# Antibody substitutions at an acidic site on Deinococcus thioredoxin

An aspartate at the very end of the chain, capping an acidic tail, marked the binding site on the target, thioredoxin from Deinococcus. The binder was an antibody Fv. All structures and binding outcomes here were computed by a model, and none was measured.

Target sequence: MNMHRLNDITFAAGVAEGYTLVDFWAPWCAPCRLIGPVLEELAREYQGRISVAKLNVDESAATALRYRAMSLPTLILFKDGEPVRTTVGAQPKRNLKAMLDSELAQDAD

Starting design: VH: EVKLVESGGGLVQPGGSLRLSCATSGFTLSDYYMAWVRQPPGKALEWLAFIRKSSKGGTTDYSASVKGRFTISRDNSQSILYLQMNTLRAEDSATYYCARYSKIIPAMAYWGQGTLVTVSA VL: QVLMTQTPLSLPVSLGDQASISCRSSQSLLMVNGNNLLEWYLQKPGQSPKLLIYKGQFRASGVPDRFSGSGSGTDFTLKISRVEAEDLGVYYCFQRAQFPMTFGGGTKLEIK

Folding the sequences together gives this model.
Amino acid sequence: MNMHRLNDITFAAGVAEGYTLVDFWAPWCAPCRLIGPVLEELAREYQGRISVAKLNVDESAATALRYRAMSLPTLILFKDGEPVRTTVGAQPKRNLKAMLDSELAQDAD
Amino acid sequence: EVKLVESGGGLVQPGGSLRLSCATSGFTLSDYYMAWVRQPPGKALEWLAFIRKSSKGGTTDYSASVKGRFTISRDNSQSILYLQMNTLRAEDSATYYCARYSKIIPAMAYWGQGTLVTVSA
Amino acid sequence: QVLMTQTPLSLPVSLGDQASISCRSSQSLLMVNGNNLLEWYLQKPGQSPKLLIYKGQFRASGVPDRFSGSGSGTDFTLKISRVEAEDLGVYYCFQRAQFPMTFGGGTKLEIK
Repeated sequence: MNMHRLNDITFAAGVAEGYTLVDFWAPWCAPCRLIGPVLEELAREYQGRISVAKLNVDESAATALRYRAMSLPTLILFKDGEPVRTTVGAQPKRNLKAMLDSELAQDAD
Repeated sequence: EVKLVESGGGLVQPGGSLRLSCATSGFTLSDYYMAWVRQPPGKALEWLAFIRKSSKGGTTDYSASVKGRFTISRDNSQSILYLQMNTLRAEDSATYYCARYSKIIPAMAYWGQGTLVTVSA
Repeated sequence: QVLMTQTPLSLPVSLGDQASISCRSSQSLLMVNGNNLLEWYLQKPGQSPKLLIYKGQFRASGVPDRFSGSGSGTDFTLKISRVEAEDLGVYYCFQRAQFPMTFGGGTKLEIK
């Protein structure tokens, strides 16, 4: 299971270690439905290197506000608990892969 | 390439002190979590100490067996990790390894060859 | 402190056999992000330890696919589908879910 649901209670622990890509979404957000399948593909392709999680902004308003996820979808890549990249709006898979690969390349051995 | 080389081991009397060094190369030491692990002859591995990367404050944690007696530290400008060992006991006799965590695979992926410490009267 | 119990302590095998090593933790190693913070290391005679498996199931770089990790929470298994001579040595599980981080007691894989 590579996509996990986070909320205001679990968020800090959920992004504390390693790389986590978090999808800030809502059920009423039509563009959020476009990226769901893409994120499931990325979760499989980056298994073991990048965790993929999601956060429903209606259920977790404090976290959504903290990270200013006011336009949906918002994707934030966390590295050891700190945001390192943000995209807003539905993005093509290749753009998301390029972003992830750029961050992994900085940390490659 | 990543290299870790421990040194400073040797024979020491109980109650004595010894400082181990781990010379590092092929990476920027301040960017990585580092650990010390020991192994008494013929026995299991024991994790001892951990120092976080500088962006996480360089904070440390210790096993109960060494807390208060051992100190992990580093000199980032010289790329050296240290283990200061005070109040040594016979049960501290072991091979001591330094290890580096990888950022993408957060596990001890790189280990030194070890340095032997013998605590004997 | 999380206690890590490995069984068996010694595992004699013939080359080509399947081997299975168990690791049980006294507390769950499963994080809220779905990761199990459990690793497997191999120490060959006269050598430093070498990472085999991380997050309970993923092979480290260069580790042959005959090694597989499984399990979640408190129960973990390392399997070797066809033991080769280079696989002999002592296997350790290791948890980093809680400080202090702890190793299991080791399992010696040896030729019977």

Binder residues carry HC for the heavy chain or LC for the light chain, and all others belong to the target. Numbering is sequential along each chain.

## Trial 1

The substitutions were HC lysine 56 to phenylalanine and HC lysine 103 to arginine. In CDR-H2, HC Lys56 had hydrogen-bonded to the backbone of target Asp80. In CDR-H3, HC Lys103 had formed a salt bridge with Asp107, close to the like-charged Lys79.

Modeling suggested that the binder lost affinity. HC Arg103 kept the bridge, but HC Phe56 only rested against Asp80, and LC Tyr54 lost a hydrogen bond to Gly48. The missing polar contacts may have contributed.

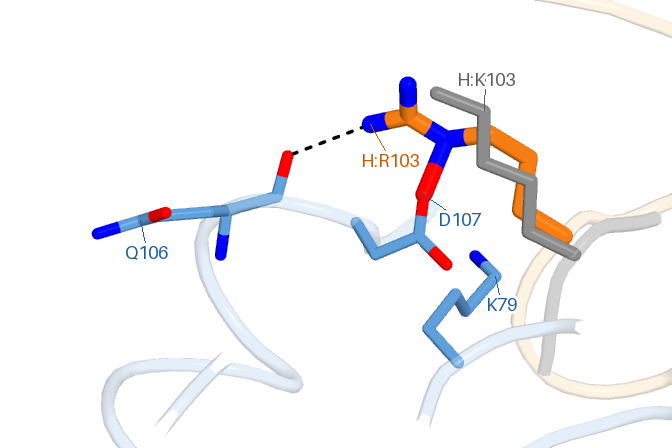
HC lysine 103 to arginine, old side chain gray and new orange, with target Lys79, Gln106 and Asp107 in blue. Each close-up shows one of several predicted models, with close polar atoms joined by dashes; some don't hold up in repeat predictions, and the text doesn't count them.

## Trial 2

HC tyrosine 33 to asparagine and HC tyrosine 110 to lysine accompanied HC lysine 103 to arginine. The tyrosines had grazed Asp80 and lain against Asp109, respectively, while the lysine paired with Asp107.

Set against the running best, this variant was a stronger predicted binder and replaced it. Neither HC Asn33 nor HC Lys110 held a contact. HC Arg103 hydrogen-bonded to the Asp107 backbone and no longer crowded Lys79. Reduced repulsion may have helped, though no substitution was isolated.

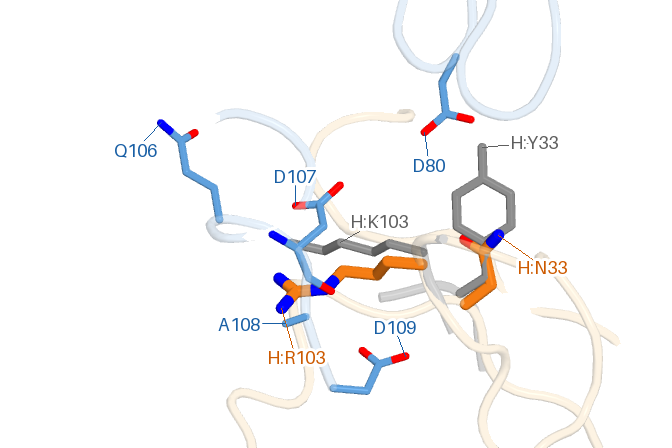
HC lysine 103 to arginine and HC tyrosine 33 to asparagine, with target Asp80, Asp107 and Asp109.

## Trial 3

HC tyrosine 32 to glycine, in CDR-H1, came with LC alanine 97 to threonine, in CDR-L3. The tyrosine had hydrogen-bonded to Asp109, whereas the alanine had no lasting contact.

By the model's reckoning, this was a weaker binder than the running best. Neither new residue engaged the target. Glycine has no side chain to replace the tyrosine's bond, which plausibly mattered in this design.

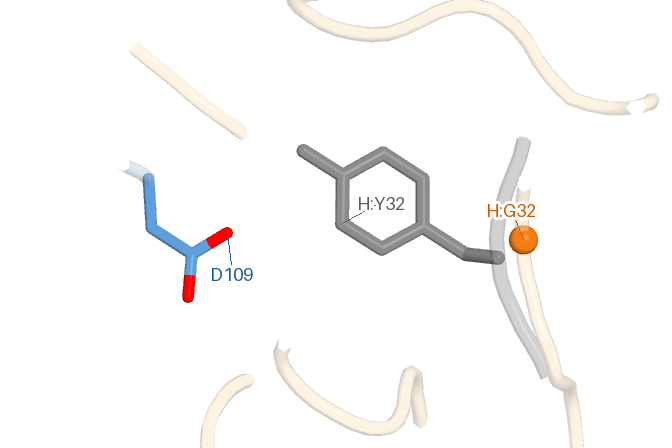
HC tyrosine 32 to glycine, with target Asp109.

## Trial 4

This trial combined HC arginine 100 to lysine, LC valine 32 to isoleucine, LC asparagine 33 to glycine and LC tyrosine 54 to glutamate. The arginine had brushed Asp109, and the framework tyrosine had covered Gly48. In CDR-L1, the valine had touched helical Thr10 and Ala13, and the asparagine had bonded to the Gly14 backbone.

Next to the running best, the variant was predicted to bind far worse. The model could not place it reliably on the target, so contacts offered no explanation.

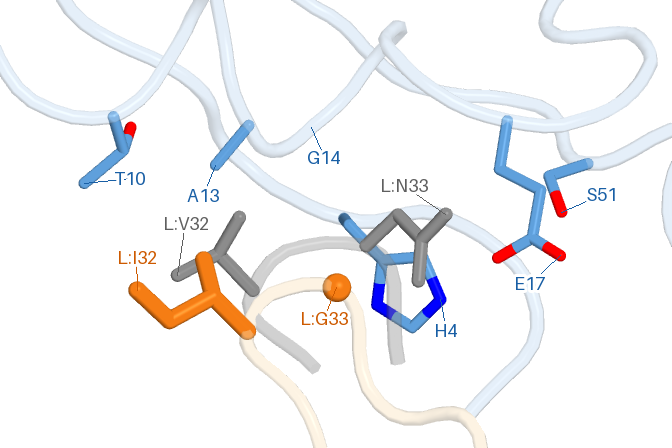
LC valine 32 to isoleucine and LC asparagine 33 to glycine, with target Thr10, Ala13 and Gly14.

## Trial 5

HC lysine 56 to phenylalanine was paired with LC leucine 30 to valine. The lysine had bonded to the Asp80 backbone, and the leucine had stayed off the target.

Modeling suggested a large loss of affinity. HC Phe56 lay against Asp80 without the hydrogen bond, and LC Val30 made no contact. These small differences did not explain the size of the loss, although the leucine may have supported the shape of CDR-L1.

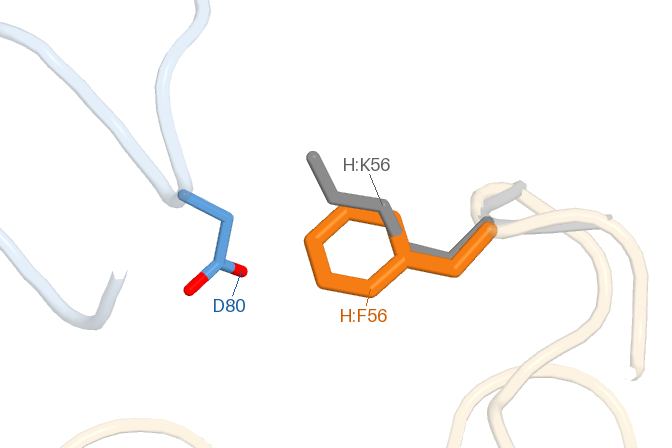
HC lysine 56 to phenylalanine, with target Asp80.

## Trial 6

The substitutions were LC valine 32 to threonine and LC lysine 55 to threonine. The valine had rested on Thr10 and Ala13, and the CDR-L2 lysine had hydrogen-bonded to the Gly48 backbone.

Set against the running best, this was a far weaker predicted binder, with no dependable model of its complex. Threonine may have been too polar for the helix contact or too short to reach Gly48.

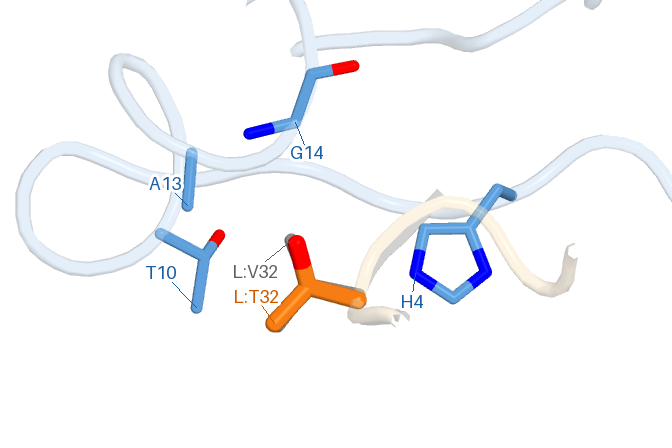
LC valine 32 to threonine, with target Thr10, Ala13 and Gly14.

## Trial 7

LC glycine 34 to methionine came with LC arginine 96 to asparagine. The glycine had skimmed His4, and the CDR-L3 arginine had formed a salt bridge with Glu17.

By the model's reckoning, the variant was much weaker than the running best. LC Met34 settled against His4, but the bridge disappeared and LC Val32 slid from Thr10 and Ala13 to Gly14. A short, neutral asparagine was probably a poor replacement opposite Glu17.

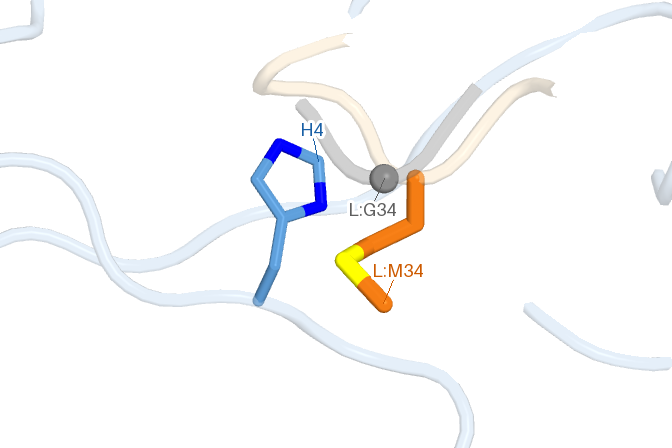
LC glycine 34 to methionine, with target His4.

## Trial 8

HC proline 106 to glycine was tried with LC phenylalanine 99 to leucine. The CDR-H3 proline had leaned on Glu17, while the phenylalanine had no persistent contact.

Next to the running best, the variant was predicted to bind better, and both substitutions were carried forward. Neither new residue engaged the target, but LC Asn33 now hydrogen-bonded to the backbone and side chain of Glu17. The smaller residues may have let the loops settle around that glutamate.

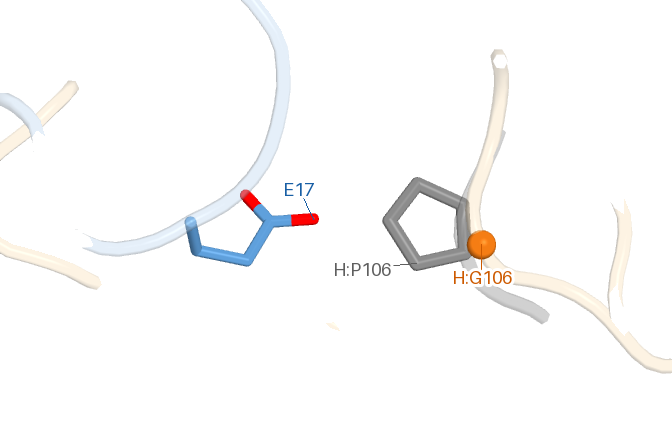
HC proline 106 to glycine, with target Glu17.

## Trial 9

This trial made HC tyrosine 32 to glutamate, HC lysine 56 to arginine and LC arginine 96 to lysine. The tyrosine now only grazed Ala108 and Asp109, the lysine bonded to the Asp80 backbone, and the arginine paired with Glu17.

Modeling suggested that affinity fell. HC Arg56 added a salt bridge to Glu82 and LC Lys96 retained the bridge to Glu17, but LC Asn33 lost its bonds there. That loss, or a new negative charge near the acidic tail, may have outweighed the gain.

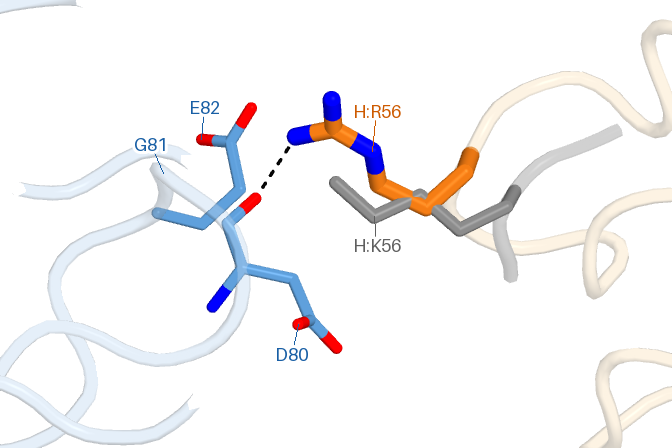
HC lysine 56 to arginine, with target Asp80, Gly81 and Glu82.

## Trial 10

LC asparagine 33 to lysine accompanied LC arginine 96 to lysine. Both old residues had held Glu17, and the asparagine had also touched Gly14.

Set against the running best, this was a much weaker binder in the model. LC Lys33 reached His4, Gly14, Thr20 and Ser51, but neither lysine held Glu17, and LC Asn35 lost its bond to Ser51. The new contacts apparently could not make up for releasing the glutamate.

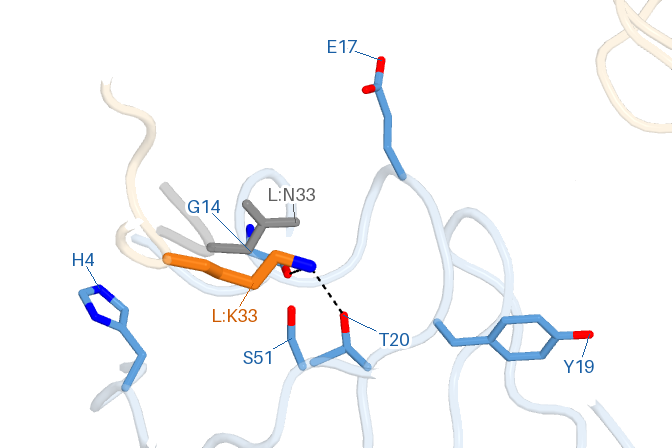
LC asparagine 33 to lysine, with target His4, Gly14, Glu17, Thr20 and Ser51.

## Trial 11

HC lysine 56 to phenylalanine and LC leucine 30 to valine were joined by LC glutamine 57 to proline. Only the lysine had engaged the target, at the Asp80 backbone.

By the model's reckoning, the variant was weaker than the running best. HC Phe56 rested on Asp80, and LC Asn33 let go of Glu17. The substituted LC residues stayed off the target, so any effect of theirs probably came through loop shape.

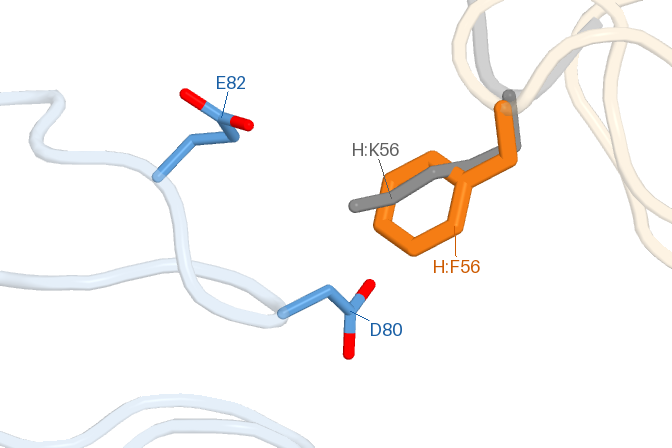
HC lysine 56 to phenylalanine, with target Asp80 and Glu82.

## Trial 12

HC lysine 56 to phenylalanine came with LC alanine 97 to threonine. The lysine had bonded to the Asp80 backbone, and the alanine had no regular partner.

Next to the running best, the variant was predicted to bind about equally well and was not kept. HC Phe56 traded the hydrogen bond for packing on Asp80, while LC Thr97 made no contact. The phenylalanine thus seemed tolerable, pointing to the LC substitutions as the likelier problem in trial 11.

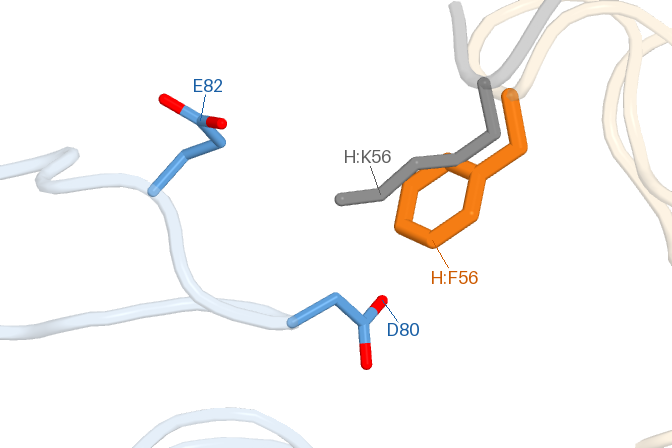
HC lysine 56 to phenylalanine, beside target Asp80 and Glu82.

## Trial 13

The substitutions were HC lysine 56 to tyrosine, HC arginine 103 to proline, LC tyrosine 54 to leucine and LC phenylalanine 58 to valine. The lysine had bonded to Asp80, and the arginine had bridged to Asp107 and bonded to the Gln106 backbone. Both LC rings had covered Gly48, the phenylalanine also reaching Gln47.

Modeling suggested a steep loss of affinity. HC Tyr56 bonded to Asp80 and the smaller LC residues kept their contacts. However, HC Pro103 merely touched Asp107, and LC Asn33 and LC Leu37 left Glu17. Proline, uncharged and unable to donate hydrogen bonds, was one likely cause.

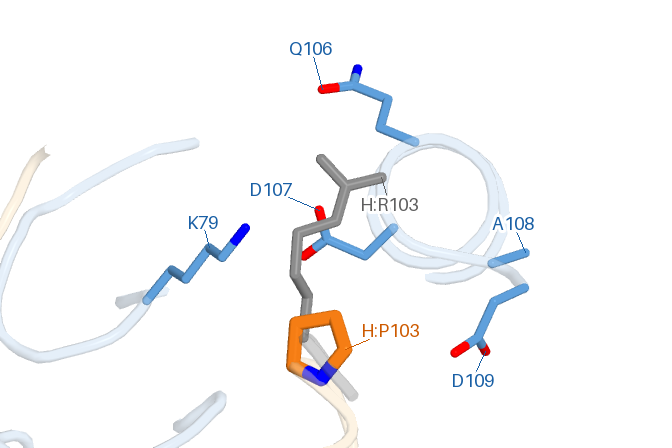
HC arginine 103 to proline, with target Lys79, Gln106 and Asp107.

## Trial 14

This trial combined HC leucine 29 to phenylalanine, HC tyrosine 32 to glycine, HC lysine 56 to phenylalanine and LC alanine 97 to threonine. The tyrosine had brushed Ala108 and Asp109, the lysine had bonded to Asp80, and the others had no stable contact.

Set against the running best, the variant was a stronger predicted binder and took its place. Of the new residues, only HC Phe56 touched the target, at Asp80. HC Thr28 gained hydrogen bonds to Asp107, although HC Asp31 brought a like charge nearby. Comparison with trial 12 suggested that the CDR-H1 pair helped, perhaps by reshaping that loop. Unlike in trial 3, the tyrosine had no hydrogen bond to lose.

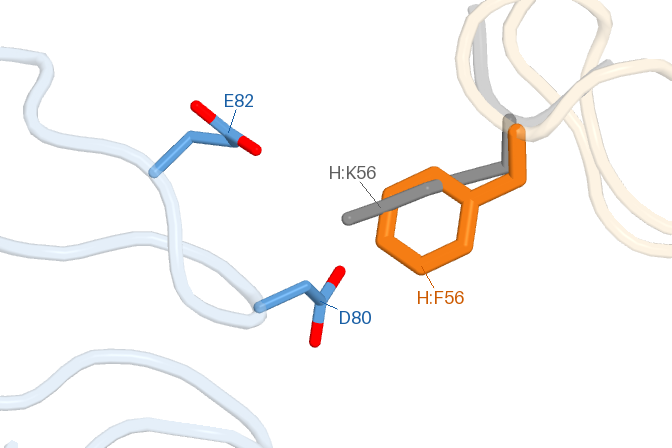
HC lysine 56 to phenylalanine, near target Asp80 and Glu82.

## Trial 15

HC lysine 53 to glutamine and HC serine 102 to proline came with LC asparagine 33 to isoleucine. The lysine had bridged to Asp80 near Lys79, the serine had hydrogen-bonded to Asp109, and the asparagine to Glu17.

By the model's reckoning, the variant was far weaker than the running best. HC Gln53 only grazed Lys79, HC Pro102 rested on Asp109, and LC Ile33 lay among His4, Leu6, Gly14 and Thr20. HC Thr28 also released Asp107. The added packing probably could not compensate for stripping acidic residues of polar partners.

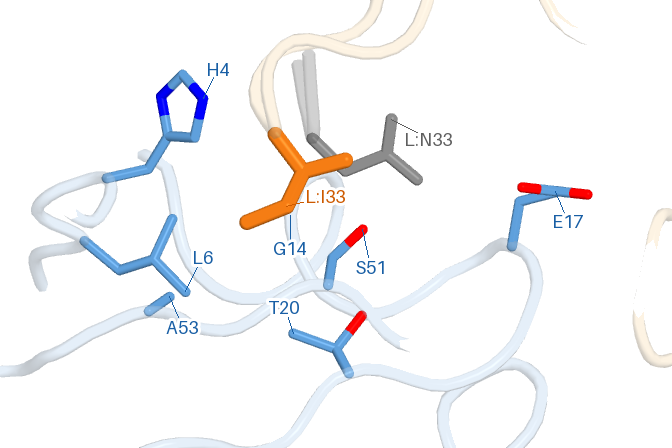
LC asparagine 33 to isoleucine, with target His4, Leu6, Gly14, Glu17 and Thr20.

## The final design

The best design came from trial 14 and included the substitutions of trials 2 and 8. It was predicted to bind far better than the start, with a confidently modeled interface.

Final design: VH: EVKLVESGGGLVQPGGSLRLSCATSGFTFSDGNMAWVRQPPGKALEWLAFIRKSSFGGTTDYSASVKGRFTISRDNSQSILYLQMNTLRAEDSATYYCARYSRIIGAMAKWGQGTLVTVSA VL: QVLMTQTPLSLPVSLGDQASISCRSSQSLLMVNGNNLLEWYLQKPGQSPKLLIYKGQFRASGVPDRFSGSGSGTDFTLKISRVEAEDLGVYYCFQRTQLPMTFGGGTKLEIK

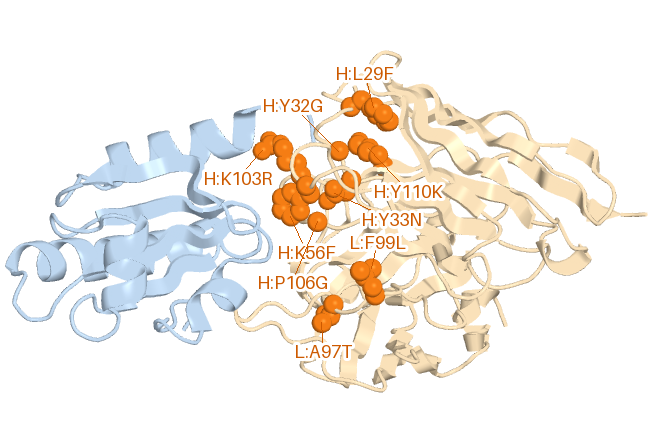
The final complex, target pale blue and binder pale orange, with side chains that differ from the start as orange spheres.

## What the target wanted

The predictions favored basic and hydrogen-bonding partners for the target's acidic residues. HC Arg100 and HC Ser102 held Asp109, HC Thr28 held Asp107, and HC Lys53 paired with Asp80. HC Arg103 bonded along the backbone of the tail. Glu17 was best served by a small amide at LC 33 and arginine at LC 96.

Nonpolar and aromatic side chains completed the site, with HC Ile104 on Arg49 and Leu104, LC Val32 on Ala13 and Gly14, and LC Tyr54 and LC Phe58 over Gly48. Glycine at HC 32 and HC 106 featured in favored combinations whose new bonds arose elsewhere.

The predictions disfavored combinations that released Glu17, put proline at HC 102 or HC 103, or shortened LC Leu30. Because every trial changed several residues, these preferences remained inferences about individual positions.